The target is an ankyrin repeat protein from Vitrella brassicaformis: MADEYEVVEALFKAAEKGECASVTQMIKTHGVAILDKRNDSGNTPFLAALDEVGAMQVMYDAYGPSILKQTDKLGRTAMHEAALLGKLAAVNQLLEWDPKLIDARDITDTAKRRTLTHRPLRAA

The starting antibody Fv, with its heavy chain (HC) and light chain (LC) each numbered sequentially, is: VH: QVQLQESGPGLVKPSETLSLTCAVSGHSIDNRYHWGWIRQPPGRGLEWIGSIIATGISNTNPSLKSRATISVDTSKNQFSLKLNSVTAADTAVYYCARLDGGTGPIDYWGQGTLVTVSS VL: DIQLTQSPSFLSASVGDRVTIICRASQGIDDYLAWYQQKPGKAPKLLIYAADKLESGVPSRFSGSGSGTEFTLTISSLQPEDFATYYCQQGWTSLWTFGQGTKVEIK

Here is the predicted structure of the unmutated complex.
Amino acid sequence: MADEYEVVEALFKAAEKGECASVTQMIKTHGVAILDKRNDSGNTPFLAALDEVGAMQVMYDAYGPSILKQTDKLGRTAMHEAALLGKLAAVNQLLEWDPKLIDARDITDTAKRRTLTHRPLRAA
Amino acid sequence: QVQLQESGPGLVKPSETLSLTCAVSGHSIDNRYHWGWIRQPPGRGLEWIGSIIATGISNTNPSLKSRATISVDTSKNQFSLKLNSVTAADTAVYYCARLDGGTGPIDYWGQGTLVTVSS
Amino acid sequence: DIQLTQSPSFLSASVGDRVTIICRASQGIDDYLAWYQQKPGKAPKLLIYAADKLESGVPSRFSGSGSGTEFTLTISSLQPEDFATYYCQQGWTSLWTFGQGTKVEIK
Repeated sequence: MADEYEVVEALFKAAEKGECASVTQMIKTHGVAILDKRNDSGNTPFLAALDEVGAMQVMYDAYGPSILKQTDKLGRTAMHEAALLGKLAAVNQLLEWDPKLIDARDITDTAKRRTLTHRPLRAA
Repeated sequence: QVQLQESGPGLVKPSETLSLTCAVSGHSIDNRYHWGWIRQPPGRGLEWIGSIIATGISNTNPSLKSRATISVDTSKNQFSLKLNSVTAADTAVYYCARLDGGTGPIDYWGQGTLVTVSS
Repeated sequence: DIQLTQSPSFLSASVGDRVTIICRASQGIDDYLAWYQQKPGKAPKLLIYAADKLESGVPSRFSGSGSGTEFTLTISSLQPEDFATYYCQQGWTSLWTFGQGTKVEIK
């Protein structure tokens, strides 16, 4: 229990800082299921790494495309959060993996709050 | 052109380790692609064994009960499969493969090599 | 893990027939499904990726459709070279799986 808490905390720090070798080693040691863990904010490591496309790539490669459906407490995916926060490198990487992510109806309940229009994602 | 070629012994005794290597030519093993192993018992369907990426993260089919180990040697541009404690049920044609990106299908297959497990 | 079930397992058809093969997934996989053709003694060959996208060099008589849990491969007018076994495969998770195959035979 305490050991798992320390590993998960270290994983979030590595993901947030883009320490790709550390993220890689933690996944190899603890298995891909560690990427389902959440921090105090309710984010997964992938959702916490939107400033660090390299770390996102490591996690995407290990977990598979279903990582794109992970959501925060508000039901927002990585694409929704990256678009809202203007993380252009993350947006570009996410669209390279799955071009359909530009459609707001692929993202959580935010599309329902904007029921009348699909807003284009902000470009650089 | 990208080519994948399996190599290794075609006959393995029961309880021993099946060991195969895939040599990749025409493309360097890099972070974009996944590198996989698939097998097909004679007259049967395809079974995914597992894959590896250039950083050494691998996934193996849990149905193989951790008997399968996949490794990569980027300096030799090769990746390998070891399958421990084989039985006759492991007799199959073994294919190595490349997957195009994390979402992509298998876009290149090796020719396949028959491995027979027989006493 | 995600199981893929193909229907039918065997199909007899004549040249010129329209052939339809179904792949059903045990859970939603969005459009992360591929189709392969395999002839005896050969490695499989990619036909369709992302459920409905035709691989370069594949004849236009092949098409794919579907999303979520049900997918279809269609051959609009079967040719002599199309008698083969067809497999679906999912790439939604890191554990990739295949359908059991559909053998298309000469009637």

Every structure and every effect on binding here is computed, not measured.

We begin with LC D30S, in CDR-L1. The modeled complex suggests that it leaves binding essentially unchanged. LC Asp30 forms a salt bridge with the target's Lys100, but it also sits near the like charge of the target's Asp98. Serine makes no lasting contact, so perhaps the lost attraction and the relieved repulsion cancel. The starting design remains the running best.

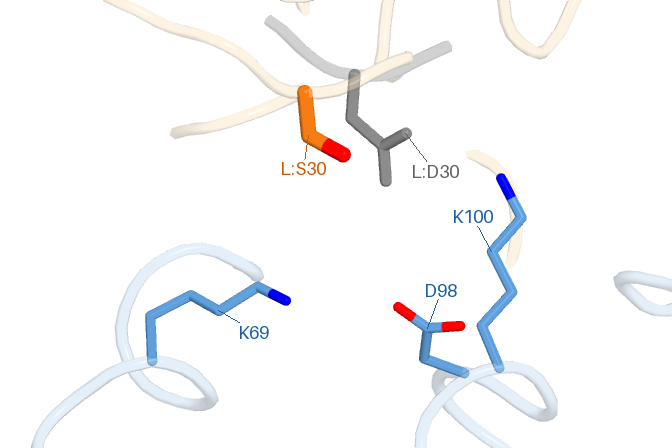
LC D30S near the target's Lys69, Asp98 and Lys100, with the old side chain in gray, the new one in orange and target residues in blue. Each close-up shows one of several predicted models, with close polar atoms joined by dashes; a bond that most other predictions lack is treated as absent in the text.

Next comes HC I53L, in CDR-H2. This variant is predicted to bind far more avidly than the running best. Isoleucine only grazes the target's Asp61, whereas leucine packs against Asp61 and Ala62. The pose shifts: HC His34 trades packing on Asp61 for a hydrogen bond to its backbone, and HC Thr55 gains packing on the target's Thr24 and a backbone hydrogen bond to Lys28. Moving the branch point one carbon outward seems to let the whole region seat better. This becomes the running best.

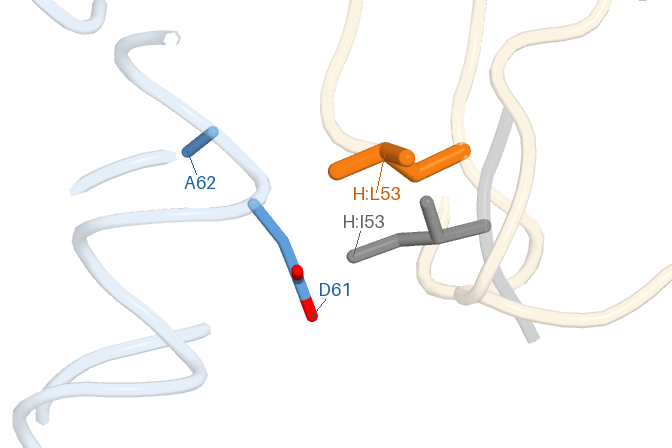
HC I53L beside the target's Asp61 and Ala62.

LC S94A, in CDR-L3, yields a predicted binder equivalent to the running best. Although the pose shifts, alanine keeps serine's backbone-to-backbone hydrogen bond with the target's Tyr63. That bond needs no hydroxyl, which probably explains the tolerance. We keep the serine.

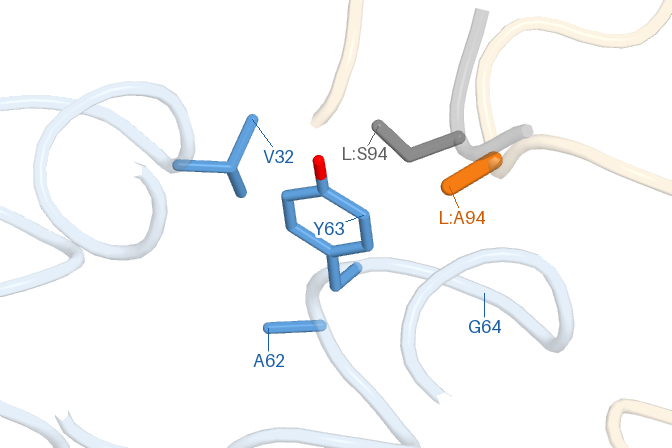
LC S94A with the target's Val32, Ala62, Tyr63 and Gly64.

The model suggests that LC Y32F, in CDR-L1, loosens binding. Here too we remove a hydroxyl, but LC Tyr32 both packs on the target's Pro65 and hydrogen-bonds to Asp98. Phenylalanine preserves only the packing, so the hydrogen bond appears to matter. Tyrosine stays.

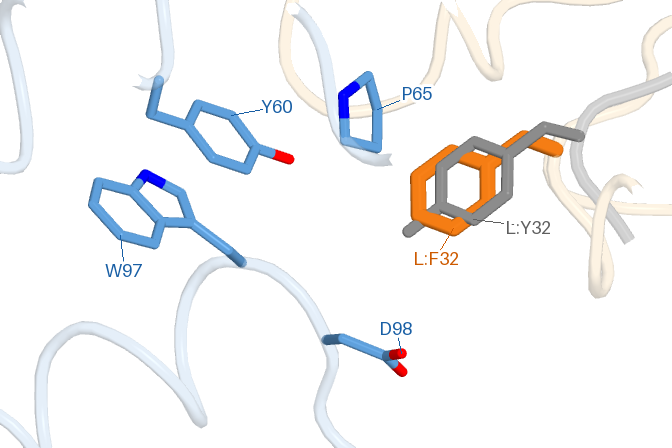
LC Y32F among the target's Tyr60, Pro65, Trp97 and Asp98.

The HC L53D variant is expected to bind far less avidly than the running best. Leucine's packing on the target's Asp61 and Ala62 disappears, plausibly because a carboxylate is a poor neighbor for Asp61. The pose shifts, and HC His34 loses its hydrogen bond and HC Thr55 its packing. HC Asp100 gains a salt bridge to the target's Arg122, and HC Thr103 packs on Tyr60 and Pro65, but these evidently do not compensate. We retain leucine.

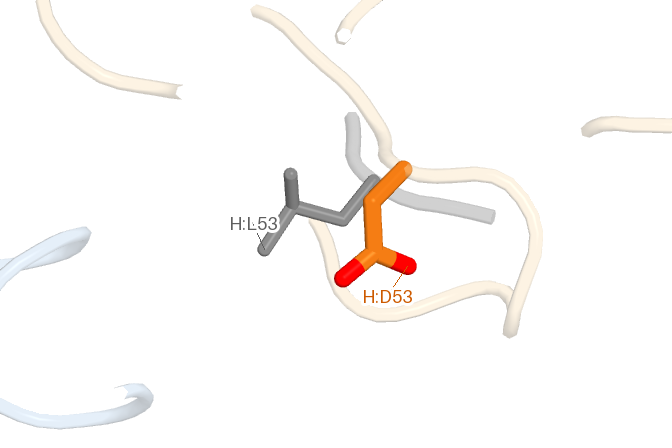
HC L53D, with the earlier binder laid onto the new pose and no target residue close enough to draw.

LC Y32H/W92Y, a pair spanning CDR-L1 and CDR-L3, yields a much looser binder in the prediction. Histidine still packs on the target's Pro65 but loses the bond to Asp98. LC Trp92 lies across the target's Pro65, Ser66 and Lys69; the smaller tyrosine gives up Lys69 and part of the backbone hydrogen bonding to Ser66. Both losses may contribute, and neither replacement is kept.

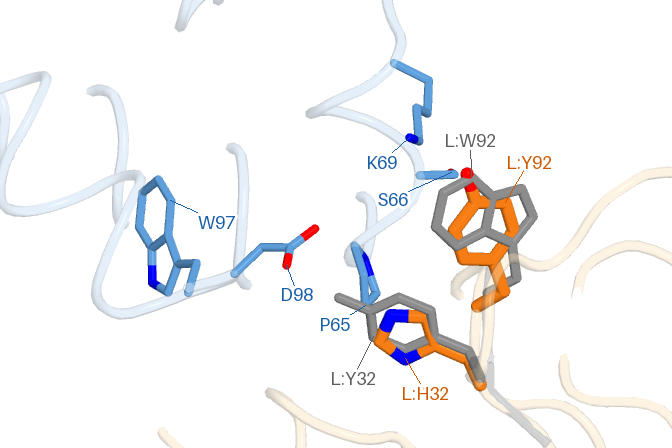
LC Y32H/W92Y with the target's Pro65, Ser66, Lys69, Trp97 and Asp98.

The modeled complex suggests that HC T55N/G102D makes little difference to binding. In CDR-H2, asparagine keeps threonine's packing on the target's Thr24 but drops the backbone hydrogen bond to Lys28. In CDR-H3, aspartate brushes the target's Tyr60 and Pro65, as glycine does, and now Trp97 too. Either both effects are small or they offset each other. The running best stands.

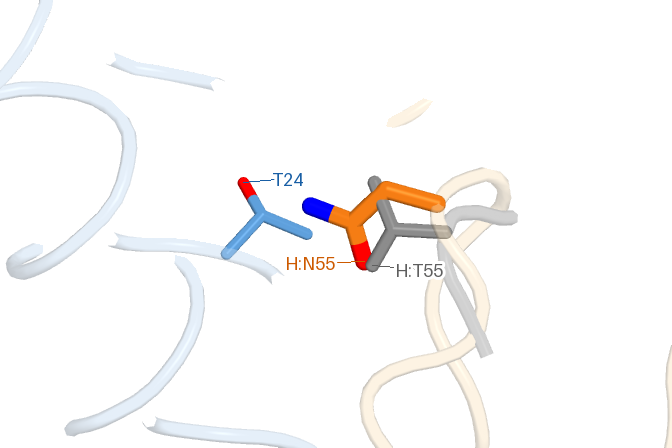
HC T55N next to the target's Thr24.

The HC G56L/LC S94D variant is predicted to bind far less avidly, and the model cannot place it on the target with confidence. In the running best, HC Gly56 in CDR-H2 lightly touches the target's Lys28, and LC Ser94 bonds to the Tyr63 backbone. Leucine might strain a turn that needs glycine, or aspartate might bring charge too near that backbone, but without a reliable structure these are guesses. We discard both.

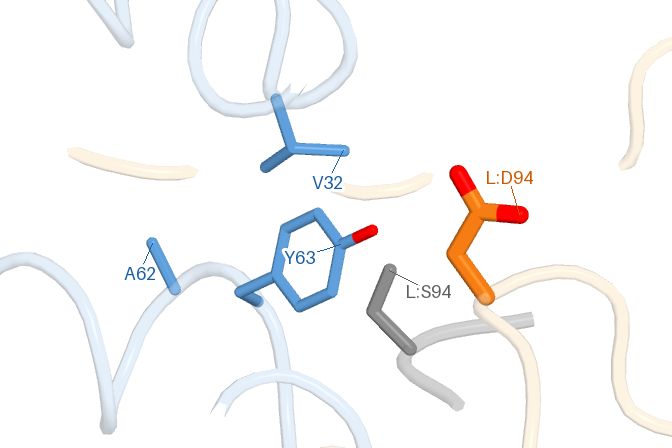
LC S94D near the target's Val32, Ala62 and Tyr63, with the variant laid onto the earlier design's pose.

HC T55Q is predicted to yield a binder on a par with the running best. Glutamine reproduces both the packing on the target's Thr24 and the backbone hydrogen bond to Lys28. The position seems to accept neutral polar side chains of different lengths, and threonine stays.

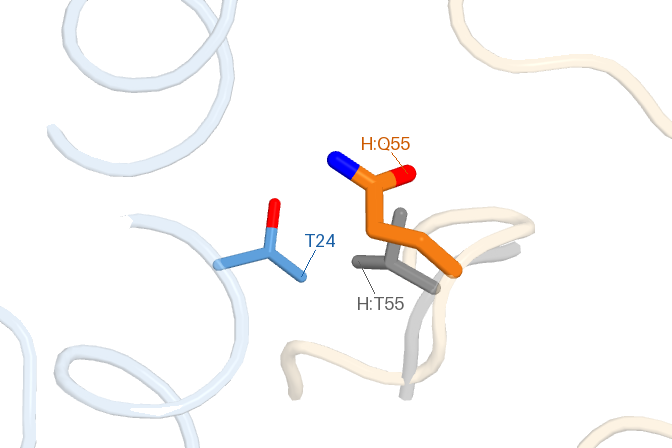
HC T55Q beside the target's Thr24.

The model suggests that LC Y49I, a framework replacement, does not appreciably change binding. Neither tyrosine nor isoleucine holds a contact with the target, so there is presumably little to gain or lose. It is not carried forward.

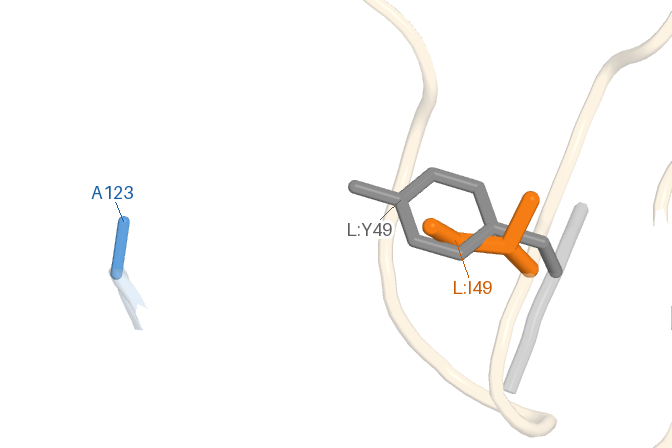
LC Y49I near the target's Ala123.

The HC N31H/LC D31R variant is predicted to bind less avidly than the running best. In CDR-H1, histidine skims the target's Asp61 just as asparagine does. In CDR-L1, LC Asp31 has a salt bridge with the target's Lys100; arginine packs against that lysine but sets positive charge beside positive charge. The reversal is the likelier cause, though this trial does not isolate it. Both are set aside.

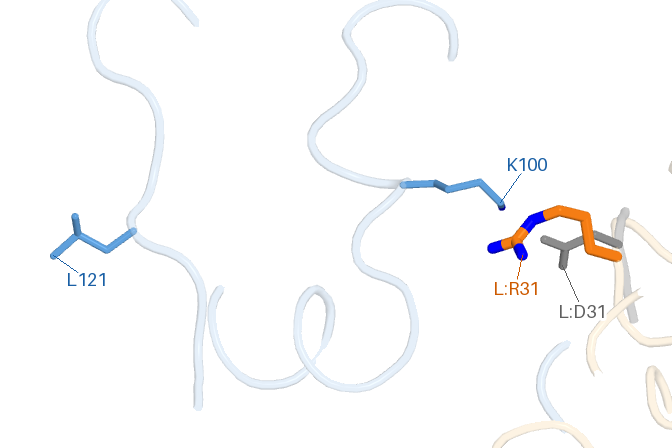
LC D31R with the target's Lys100 and Leu121.

LC Y32W/K53F yields a looser predicted binder. The pose shifts, and tryptophan packs on the target's Pro65 and Arg119 but has no bond to Asp98. In CDR-L2, phenylalanine reaches the target's His118, where lysine had no stable partner. The added packing apparently fails to repay what is lost, so the running best is unchanged.

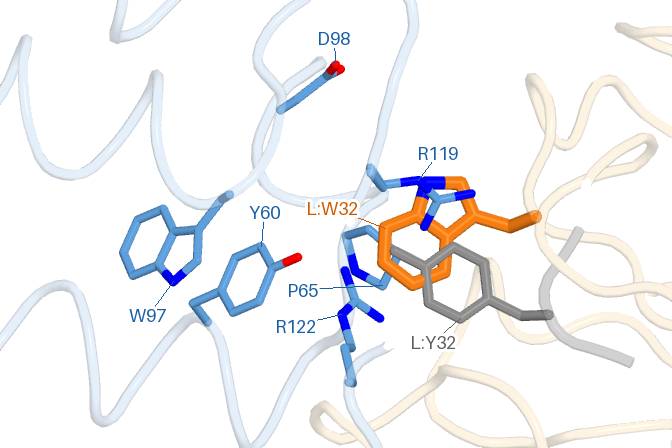
LC Y32W with the target's Tyr60, Pro65, Trp97, Asp98, Arg119 and Arg122.

The modeled complex suggests that HC G101R, in CDR-H3, leaves binding about where it is. Glycine only grazes the target's Tyr60 and Pro65, while arginine packs on Gln57 and Asp61 and forms a salt bridge with Asp61. The contacts alone would lead us to expect a gain; perhaps ordering and desolvating a long, charged side chain costs as much as it earns. Glycine stays.

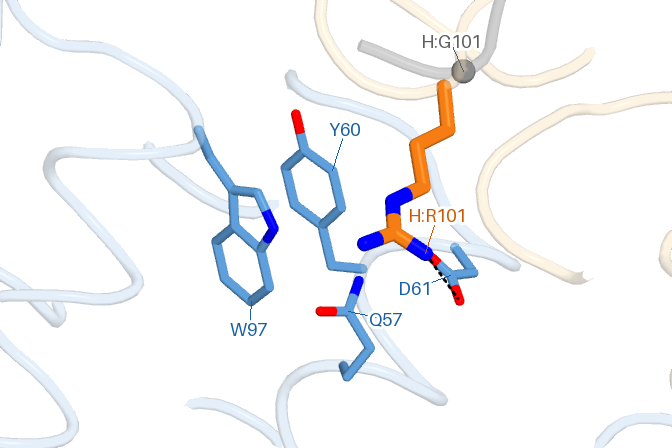
HC G101R among the target's Gln57, Tyr60, Asp61 and Trp97.

The HC N59L/LC Y32M variant is expected to bind far less avidly. In CDR-H2, leucine packs on the target's Val32, where asparagine lightly touches Val32 and Ala62. LC Ser94 also gains hydrogen bonds to the backbone of the target's Tyr63 and Gly64. Methionine, however, keeps the Pro65 contact without the Asp98 bond. That loss probably contributes, but the contacts do not account for so large a drop. Neither replacement is kept.

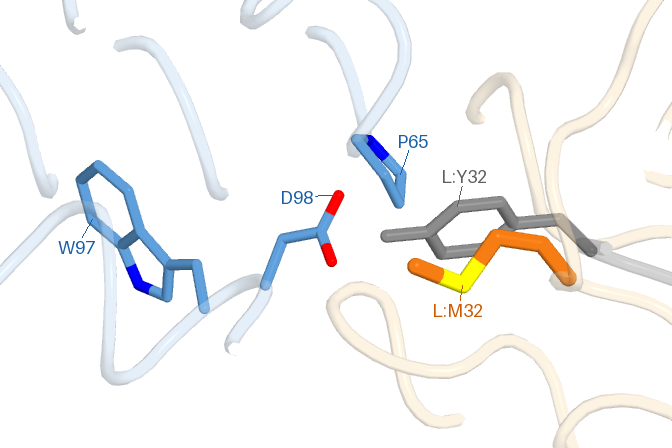
LC Y32M with the target's Pro65, Trp97 and Asp98.

LC Y32M/S94V is predicted to yield a looser binder than the running best. Methionine again packs on the target's Pro65 and misses Asp98, while valine exchanges serine's backbone hydrogen bond with Tyr63 for packing against it. The two missing bonds could share the blame, and we keep both original residues.

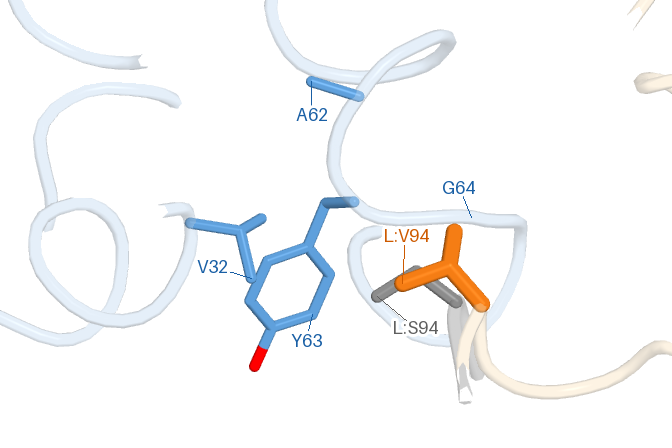
LC S94V with the target's Val32, Ala62, Tyr63 and Gly64.

The model suggests that HC P105R, in CDR-H3, tightens binding. Neither proline nor arginine makes a sustained contact with the target, so the contacts do not explain this. Releasing proline's backbone constraint might let the loop settle differently, or the added charge might act at a distance. This variant becomes the running best.

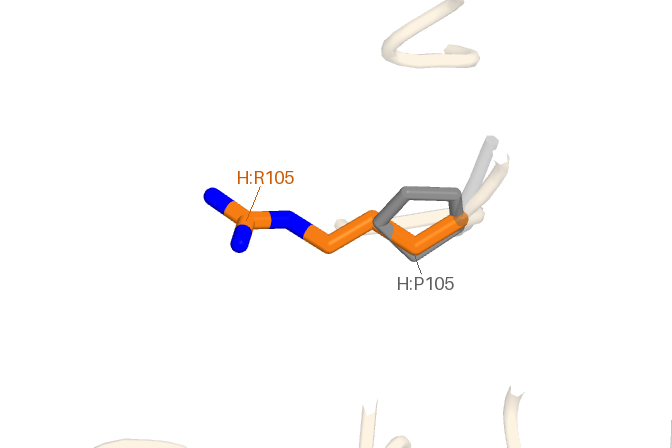
HC P105R, with no target residue close enough to draw.

The HC G102L/T103Y variant, also in CDR-H3, is predicted to bind more avidly than that new running best. Glycine only brushes the target's Tyr60, whereas leucine packs on Trp97, a natural partner for a hydrophobic side chain. Neither threonine nor tyrosine at HC 103 holds a target contact here. Leucine is therefore the more plausible source of the gain, although an indirect effect of tyrosine cannot be excluded. Both are carried forward.

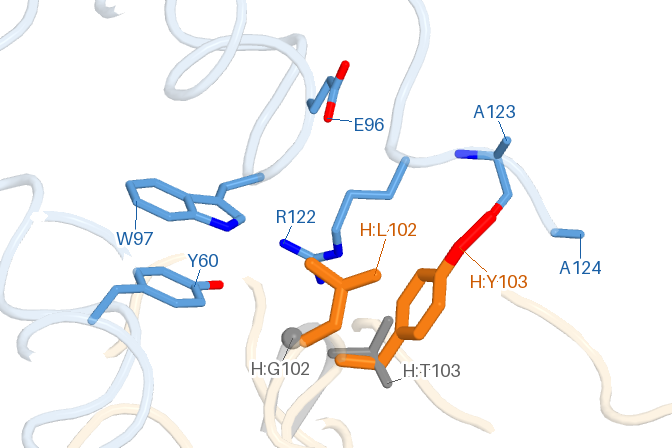
HC G102L/T103Y with the target's Tyr60, Glu96, Trp97 and Arg122.

The best design overall thus carries HC I53L/G102L/T103Y/P105R. It is predicted to bind far better than the start, with a confidently modeled interface, and its sequence is: VH: QVQLQESGPGLVKPSETLSLTCAVSGHSIDNRYHWGWIRQPPGRGLEWIGSILATGISNTNPSLKSRATISVDTSKNQFSLKLNSVTAADTAVYYCARLDGLYGRIDYWGQGTLVTVSS VL: DIQLTQSPSFLSASVGDRVTIICRASQGIDDYLAWYQQKPGKAPKLLIYAADKLESGVPSRFSGSGSGTEFTLTISSLQPEDFATYYCQQGWTSLWTFGQGTKVEIK

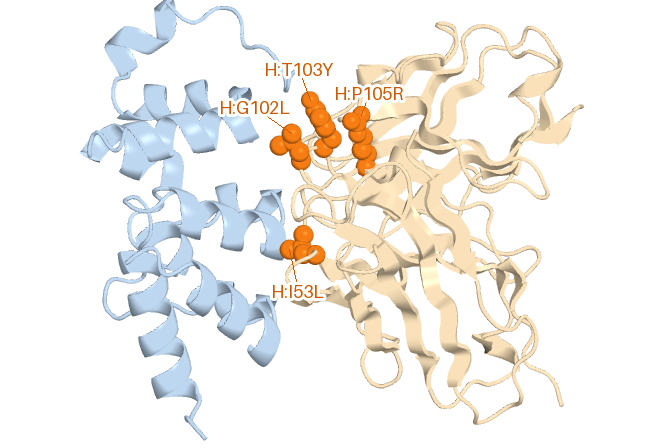
The final complex, with the target in pale blue, the binder in pale orange and the side chains that differ from the start as orange spheres.

So what does this target want? On the heavy chain, the predictions favor leucine at HC 53 against the target's Asp61, supported by backbone-directed hydrogen bonds from HC His34 to Asp61 and from HC Asn59 to Ala62. HC Ile57 packs on the target's Thr24, Ile27, Lys28 and Ala62, and a neutral polar residue suits HC 55 beside Thr24. In CDR-H3, they favor HC Leu102 on the target's Trp97, tested only together with HC Tyr103, and arginine over proline at HC 105.

On the light chain, they favor tyrosine at LC 32, which both covers the target's Pro65 and bonds to Asp98. Serine or alanine serves at LC 94, keeping the backbone bond to the target's Tyr63. On evidence from paired replacements, they also favor an acid at LC 31 facing the target's Lys100, and tryptophan at LC 92 across Pro65, Ser66 and Lys69.

The predictions argue against aspartate at HC 53, against losing the LC Tyr32 hydroxyl and, less certainly, against positive charge at LC 31. They also disfavor combining leucine at HC 56 with aspartate at LC 94. Extra packing or a new salt bridge is not enough in itself: the favored designs add hydrophobic contact while preserving the hydrogen bonds to the target's Asp98 and its backbone.